User: The target is a bacterial Asp23/Gls24 family envelope stress response protein.

Target sequence: MSMDFIVSDQAIIQIIGDTLKEFEEIEGLGSDFAKEFIDIFDREEVKRGIKIKRENGKIFIDLLLRVYYLSEISKIAKTIRERVEENLEKLTNCKLEEINIYVIDVKDKSET

Starting minibinder: GLSIEELKERVKELIEELSEEIEKSGGDKDELLYRVLNAKSRKDLERALRILEVVKHDLEANPDADIPYKIEFV

Predicted complex (target, then binder):
């Protein structure tokens, strides 16, 4: 069975992006000023903030997040994983094997 | 503000302070140190500092928790 014909990377990326909007602690994905290649991520992955790996019908995802200053990411990390996993499975019938969260930047909220 | 060398020292001190937690989460302390020591940009060092300060704050708020995320200096 080939799951690649059922769901595209673009569909996965869109679902993840929409899911992360549920979290006020998350400013965004990726880096606007991607530097050269780093060992574990290429430039396009860093810019997009999502790495997708497919192996034997299983999907592995790395999320590269920008968070707001003073966020308690440890408290929401489980919920982020659960919501992403739930939405991907519901909307695409894909089985997510693993999701890793990376904090790659911190942004300051304007307090007014 | 701090000079680039002062920023490197501050970031290095934080990585060392948080080294056990970084490695427990699957991070690579030596790789992070390498990137800080070779950083050429004030912006990169300030970003590293902000990330480490968030991690430290998170640990202070949840002292018994493992860190369920990793750090990367891009």
């Amino acid at each position: 069975m080939s799951m690649d014909f059922i769901v595209s990377d673009q569909a996965i990326i869109q679902i993840i992006g929409d899911t992360l909007k549920e979290f006020e602690e998350i400013e965004g994905l990726g880096s606007d000023f991607a530097k050269e290649f780093i060992d574990i991520f290429d430039r396009e992955e860093v810019k997009r903030g999502i790495k997708i790996k497919r192996e034997n019908g299983k999907i592995f995802i790395d999320l590269l997040l920008r968070v707001y200053y003073l966020s308690e990411i440890s408290k929401i990390a489980k919920t982020i994983r659960e919501r992403v996993e739930e939405n991907l499975e519901k909307l695409t019938n894909c089985k997510l094997e693993e999701i890793n969260i990376y904090v790659i930047d911190v942004k300051d909220k304007s307090e007014t | 503000g701090l000079s680039i060398e002062e920023l490197k020292e501050r970031v290095k001190e934080l990585i060392e302070e948080l080294s056990e937690e970084i490695e427990k989460s699957g991070g690579d302390k030596d790789e992070l140190l390498y990137r800080v020591l070779n950083a050429k940009s004030r912006k990169d060092l300030e970003r590293a500092l902000r990330i480490l300060e968030v991690v430290k704050h998170d640990l202070e708020a949840n002292p018994d928790a493992d860190i369920p995320y990793k750090i990367e200096f891009v």

Reply: All the structures and outcomes here are computed predictions, and none comes from a laboratory measurement.

User: What does the substitution D58M do in the first round?

Reply: The predicted effect is strongly negative. From the binder's third helix, D58 lies against target E72 and hydrogen bonds to target S74, including its backbone. With methionine, no reliable bound arrangement emerges, probably because its nonpolar side chain cannot replace those bonds. The starting design stays.

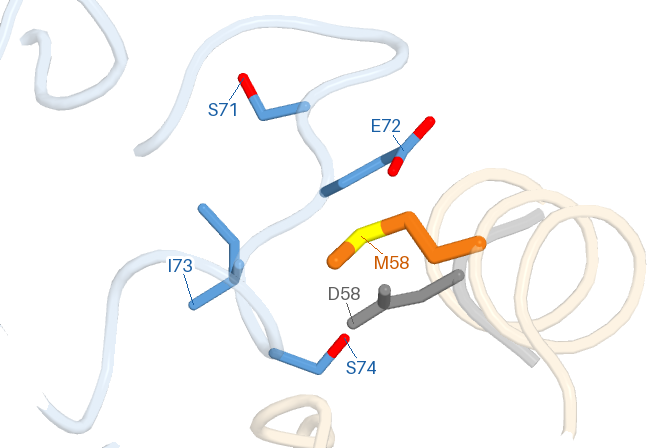
D58M laid onto the earlier pose near target S71, E72, I73 and S74, with the old side chain gray, the new one orange and target residues blue. The close-ups each come from a single predicted structure, whose polar contacts are dashed; the description keeps to bonds found in a majority of the models.

User: What about R47H, in the same helix?

Reply: It has a negative predicted effect and is dropped. R47 forms a salt bridge with target D105. Histidine still touches D105 and hydrogen bonds to the backbone of target I104, but the bridge is gone. Binder R50 also shifts its own bridge from D105 to target D108. This acidic spot seems to prefer a long, positively charged partner.

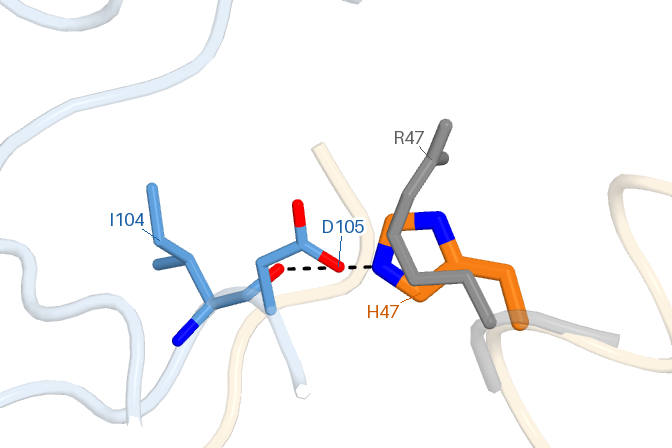
R47H beside target I104 and D105.

User: And R47N?

Reply: Again the predicted effect is negative. Asparagine rests against target F33 instead of D105, and both position 47 and binder R50 lose their bridges to D105. Both replacements are shorter and essentially neutral, which suggests that arginine's reach and charge matter. R47 stays.

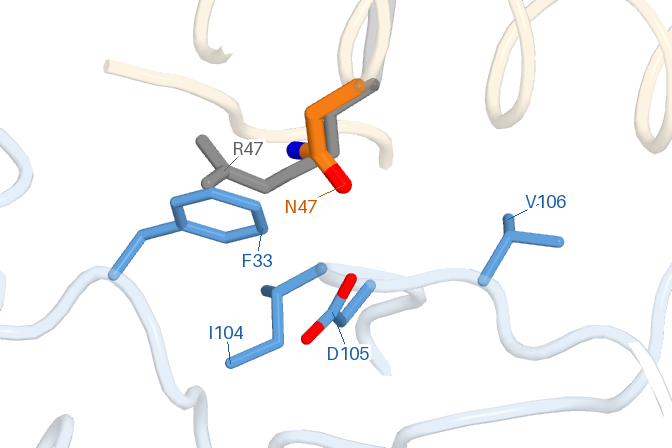
R47N with target F33, I104, D105 and V106.

User: How does I67E fare, in the binder's tail loop?

Reply: The predicted effect is positive, making this the best design so far. I67 has no lasting contact with the target, whereas glutamate lies along K78 and forms a salt bridge with R81, both on a target helix. Matching that basic patch plausibly outweighs the losses nearby: binder N62's hydrogen bond to target S74, and binder P68's contacts with target S74 and A77.

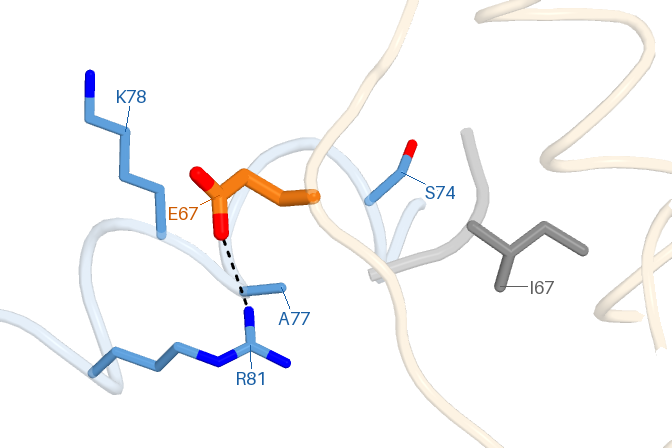
I67E near target S74, A77, K78 and R81, with the old binder laid onto the new pose.

User: What if I71K and V74W are added together?

Reply: The pair's predicted effect is negative, so neither is kept. In the tail, I71 only grazes target Y102 and V103, and lysine finds no stable partner. Terminal V74 nestles among target F33, I38, V46 and I104, with a backbone hydrogen bond to target K35. Tryptophan trades all that for target F37. It may be too bulky for the site, though the two substitutions cannot be judged separately.

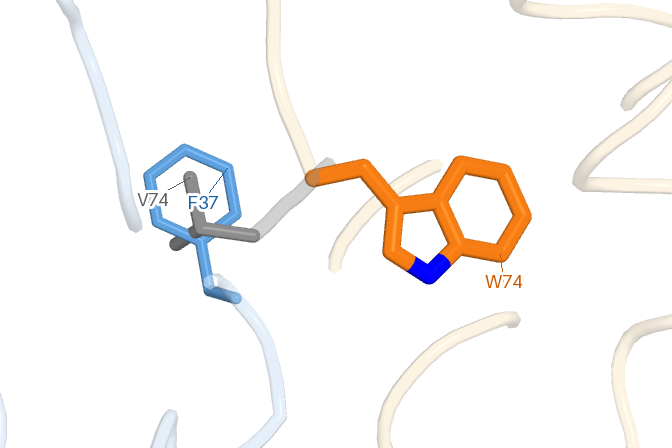
V74W beside target F37, with the old binder laid onto the new pose.

User: What comes of R35T, in the binder's second helix?

Reply: This round brings a positive predicted effect, and T35 joins E67 in the best design so far. R35 leans on target I38, while threonine makes no persistent contact here. Elsewhere, binder E67 gains contact with target A77, and binder R47 is no longer close to the like charge of target K35, although binder D44 loses its bridge to that lysine. These mixed changes do not clearly explain the gain.

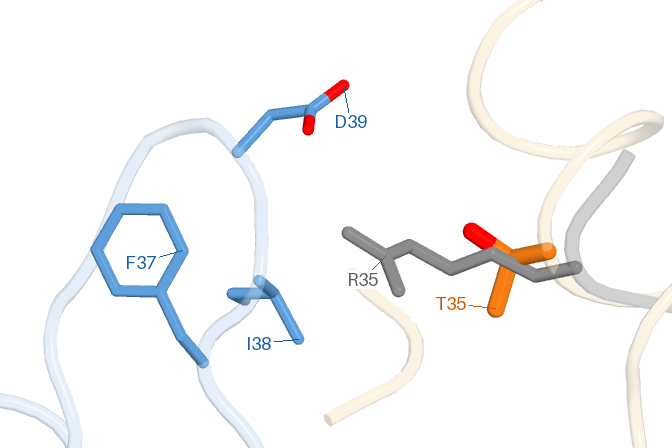
R35T near target F37, I38 and D39.

User: Does K43E change anything?

Reply: The predicted effect is about neutral, and it is not carried forward. Neither lysine nor glutamate at this third-helix position engages the target, which probably explains why reversing the charge matters so little.

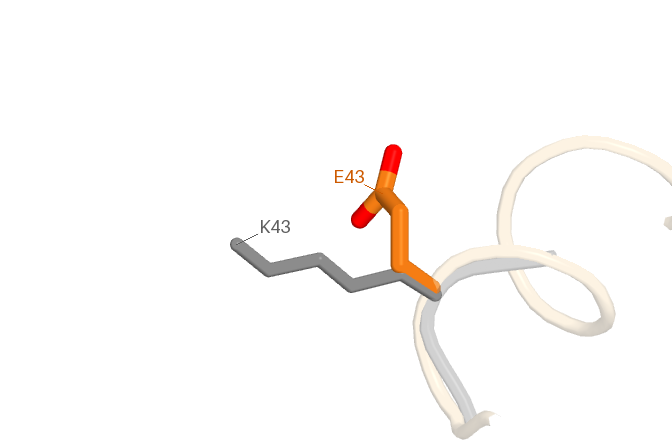
K43E, with no target residue close enough to draw.

User: How about E67F?

Reply: Its predicted effect is negative, so E67 remains. Glutamate touches target A77 and K78 and pairs with R81, while phenylalanine holds on to none of them. Binder P68 regains target S74 and A77, apparently without making up the loss. As with the original isoleucine, a hydrophobic side chain seems poorly matched to this charged patch.

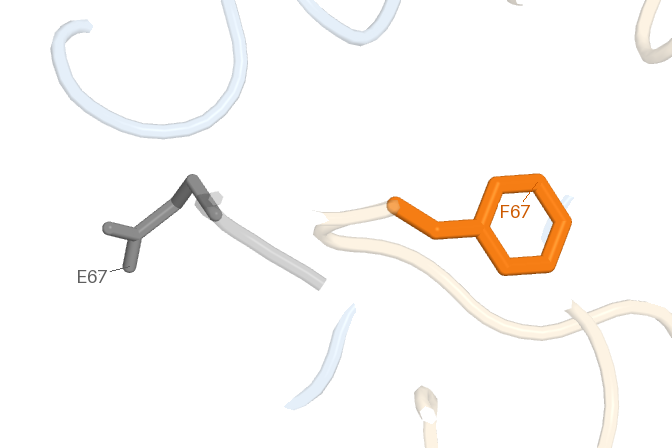
E67F, with the old binder laid onto the new pose and no target residue near enough to show.

User: What does D58M do now that E67 and T35 are in place?

Reply: The predicted effect is once more strongly negative, and D58 stays. Here aspartate hydrogen bonds to target S74 and to the backbone of both I73 and S74. Methionine again leaves the complex without a dependable pose, suggesting that the earlier gains cannot substitute for this polar anchor.

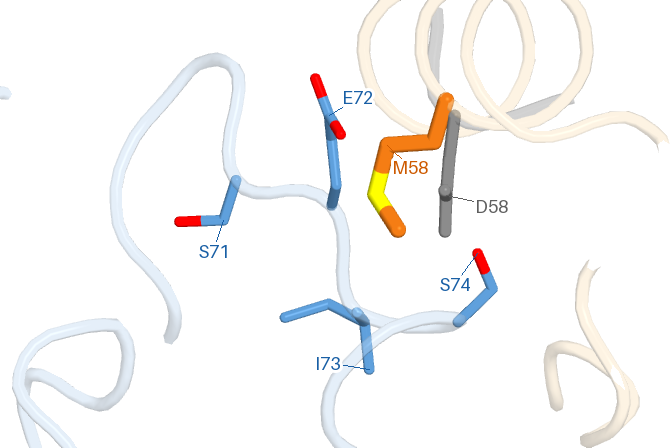
D58M laid onto the earlier pose beside target S71, E72, I73 and S74.

User: And F73Y, near the end of the tail?

Reply: It is rejected, with a large negative predicted effect. F73 only brushes target I38, tyrosine makes no sustained contact, and neighbouring binder V74 loses target V46. The added hydroxyl might disturb how the tail settles, but such small contact changes do not account for so large a drop.

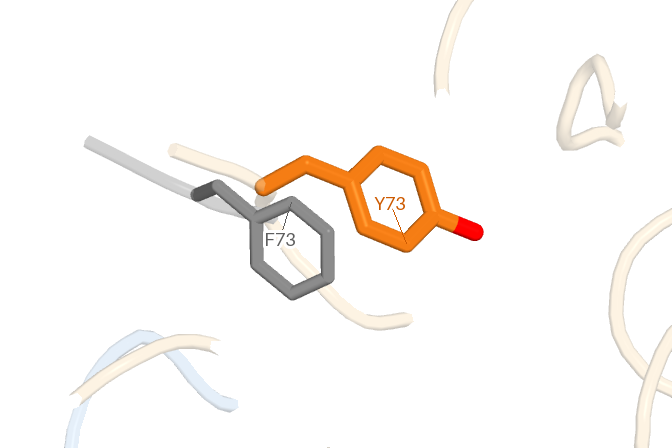
F73Y, with no target residue close enough to draw.

User: What happens with P68N and I71K together?

Reply: The predicted effect is strongly negative, and both are discarded. In the tail, P68 hydrogen bonds through its backbone to target R81, and I71 lightly touches target Y102 and V103. The variant has no trustworthy bound pose. Proline's rigidity may help shape the loop, but I71K could also be responsible.

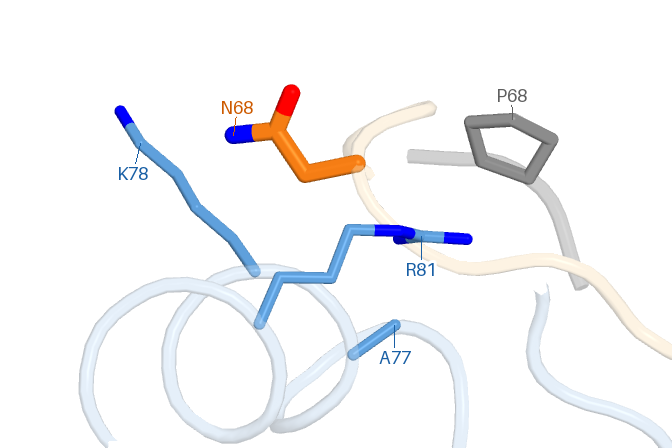
P68N laid onto the earlier pose near target A77, K78 and R81.

User: What about K43E with H57R?

Reply: Together they have a negative predicted effect and are set aside. Position 43 still makes no contact. On the third helix, H57 rests on target L70 and hydrogen bonds to target E72, while arginine merely skims target Y69, L70 and S71. Since K43E alone is neutral, losing the histidine's contacts is the likelier cause in this setting.

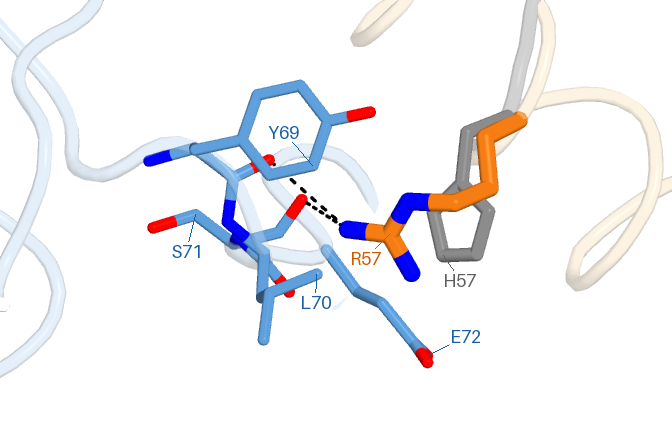
H57R beside target Y69, L70, S71 and E72.

User: How does A65E turn out?

Reply: The predicted effect comes out negative, so A65 stays. This loop alanine hardly reaches target S74, while glutamate presses against both S74 and K75. However, binder D58 loses its bond to the backbone of target I73, binder N62 its bond to target E72, and binder V74 its contact with target I38. Despite new contacts with target F37, the larger side chain may unsettle more useful interactions.

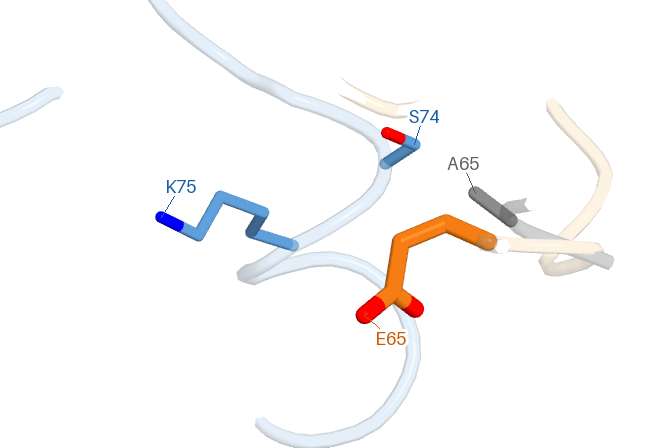
A65E next to target S74 and K75.

User: And the combination of E31Q and P68V?

Reply: Here the predicted effect is strongly negative, and neither is retained. On the second helix, E31 has no regular partner, and glutamine just grazes target D39 and I40. V68 keeps the backbone bond to target R81 and adds contact with A77, but binder E67 loses target A77, K78 and its bridge to R81. Proline may help aim that glutamate, although this pair does not isolate its role.

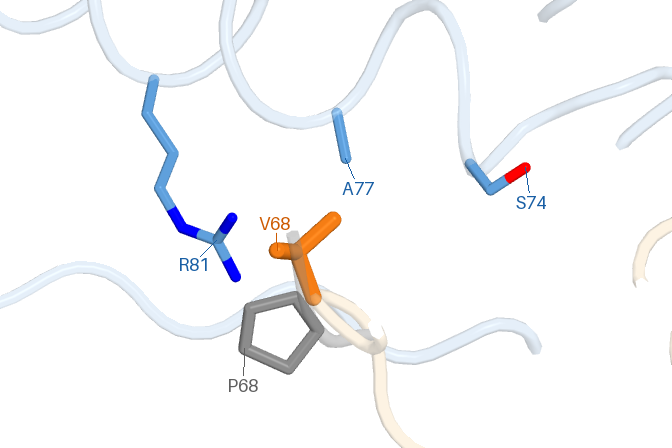
P68V with target S74, A77 and R81.

User: What do E67A and F73L do?

Reply: Their combined predicted effect is strongly negative, so both are dropped. Alanine gives up E67's contacts with target A77, K78 and R81. Leucine swaps F73's faint contact with target I38 for an equally faint one with K35, and binder D58 loses its bond to the backbone of target I73. Losing the salt bridge probably hurts, but either substitution could contribute.

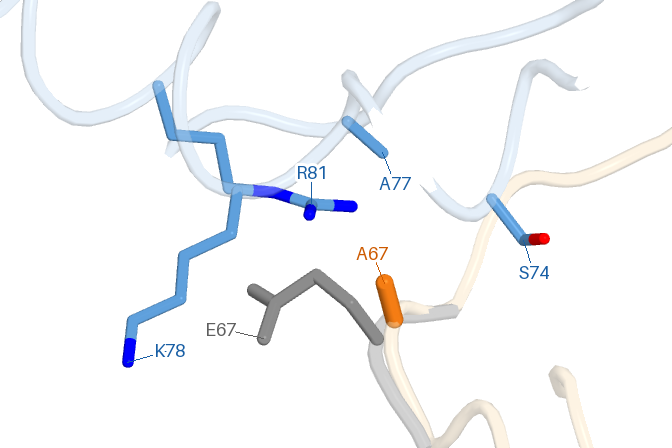
E67A near target S74, A77, K78 and R81.

User: How about V54F with H57R, both on the third helix?

Reply: For this pair the predicted effect is positive, and both enter the best design so far. V54 touches target V106, whereas phenylalanine reaches across target V67, I73, V103 and V106, a hydrophobic patch well suited to a large ring. R57 gives up the histidine's contacts with target L70 and E72, but lies against target Y69 and hydrogen bonds to its backbone. Binder R47 gains a bond to the backbone of target I104, while R50 loses one to target V106.

Since H57R does not help alongside K43E, better hydrophobic filling by F54 is a plausible explanation. F54 is never tried alone, however, and the two may cooperate.

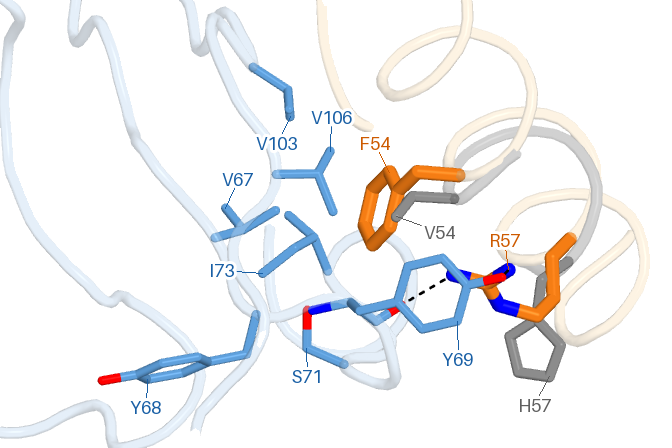
V54F and H57R among target V67, Y68, Y69, S71, I73, V103 and V106.

User: What follows from K40D and E72I?

Reply: A negative effect is predicted, and neither is adopted. Loop residue K40 has only a glancing contact with target E36, and aspartate has none. In the tail, binder E72 lies against target I40 and Y102, and isoleucine adds I38 and F41. Yet binder R47 loses its bond to target I104, A48 loses target F37, and V74 trades target F41 for V46. The contacts do not single out a cause.

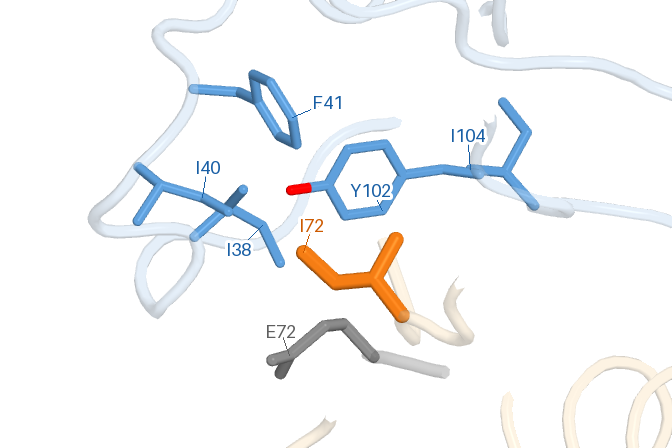
E72I among target I38, I40, F41, Y102 and I104.

User: And F73M?

Reply: The predicted effect is negative, leaving F73 in place. Phenylalanine now rests against target F37, and so does methionine, while binder I51 gains target V103. Contacts alone do not explain the decline. With tyrosine also faring poorly, the position may favor a rigid, wholly nonpolar ring.

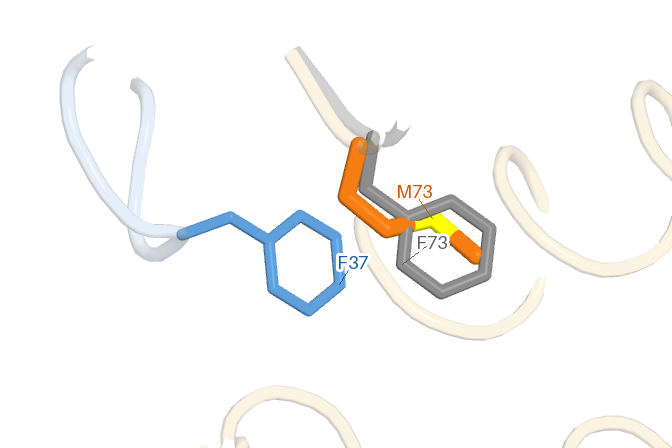
F73M against target F37.

User: Which design is best overall, and what does this target want from a binder?

Reply: The best carries R35T, V54F, H57R and I67E. Its predicted binding is far better than that of the starting design, and its interface is modelled with confidence.

Final sequence: GLSIEELKERVKELIEELSEEIEKSGGDKDELLYTVLNAKSRKDLERALRILEFVKRDLEANPDADEPYKIEFV

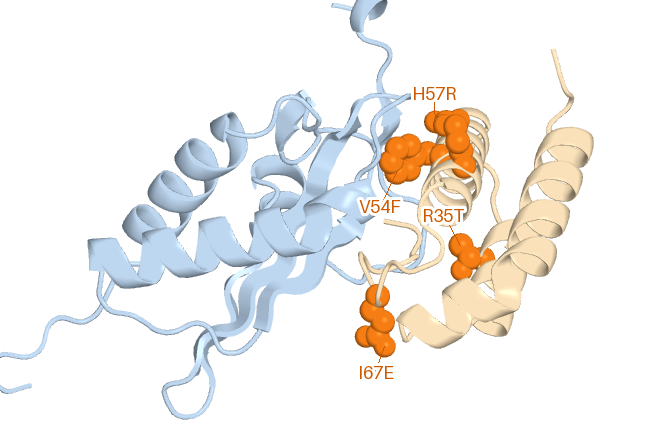
The whole final complex, with the target pale blue, the binder pale orange and the side chains that differ from the start as orange spheres.

The predictions favor a hydrophobic centre with well-placed polar anchors. On the binder's third helix, that means aspartate at 58 to hydrogen bond with target I73 and S74, and a large ring at 54 over target V67, I73, V103 and V106, paired with R57 against target Y69. They also favor arginine at 47 near target I104 and D105, although in the final model it is binder R50 that holds the salt bridge to D105.

In the binder's tail, the predictions favor glutamate at 67, facing the basic patch at target K78 and R81, though its bridge is not a steady feature of the final model. They favor phenylalanine at 73 against target F37 and, on evidence from paired substitutions only, keeping P68, I71 and V74. Binder Y69 and K70 sit along the target strand around I101, but are never varied. At 35, threonine is preferred to arginine and ends up against target F37 and I38.

The predictions weigh against methionine at 58, short neutral residues at 47, hydrophobic residues at 67, glutamate at 65 and the replacements tried for F73. Extra contact at one position is not enough, especially when established hydrogen bonds are lost elsewhere.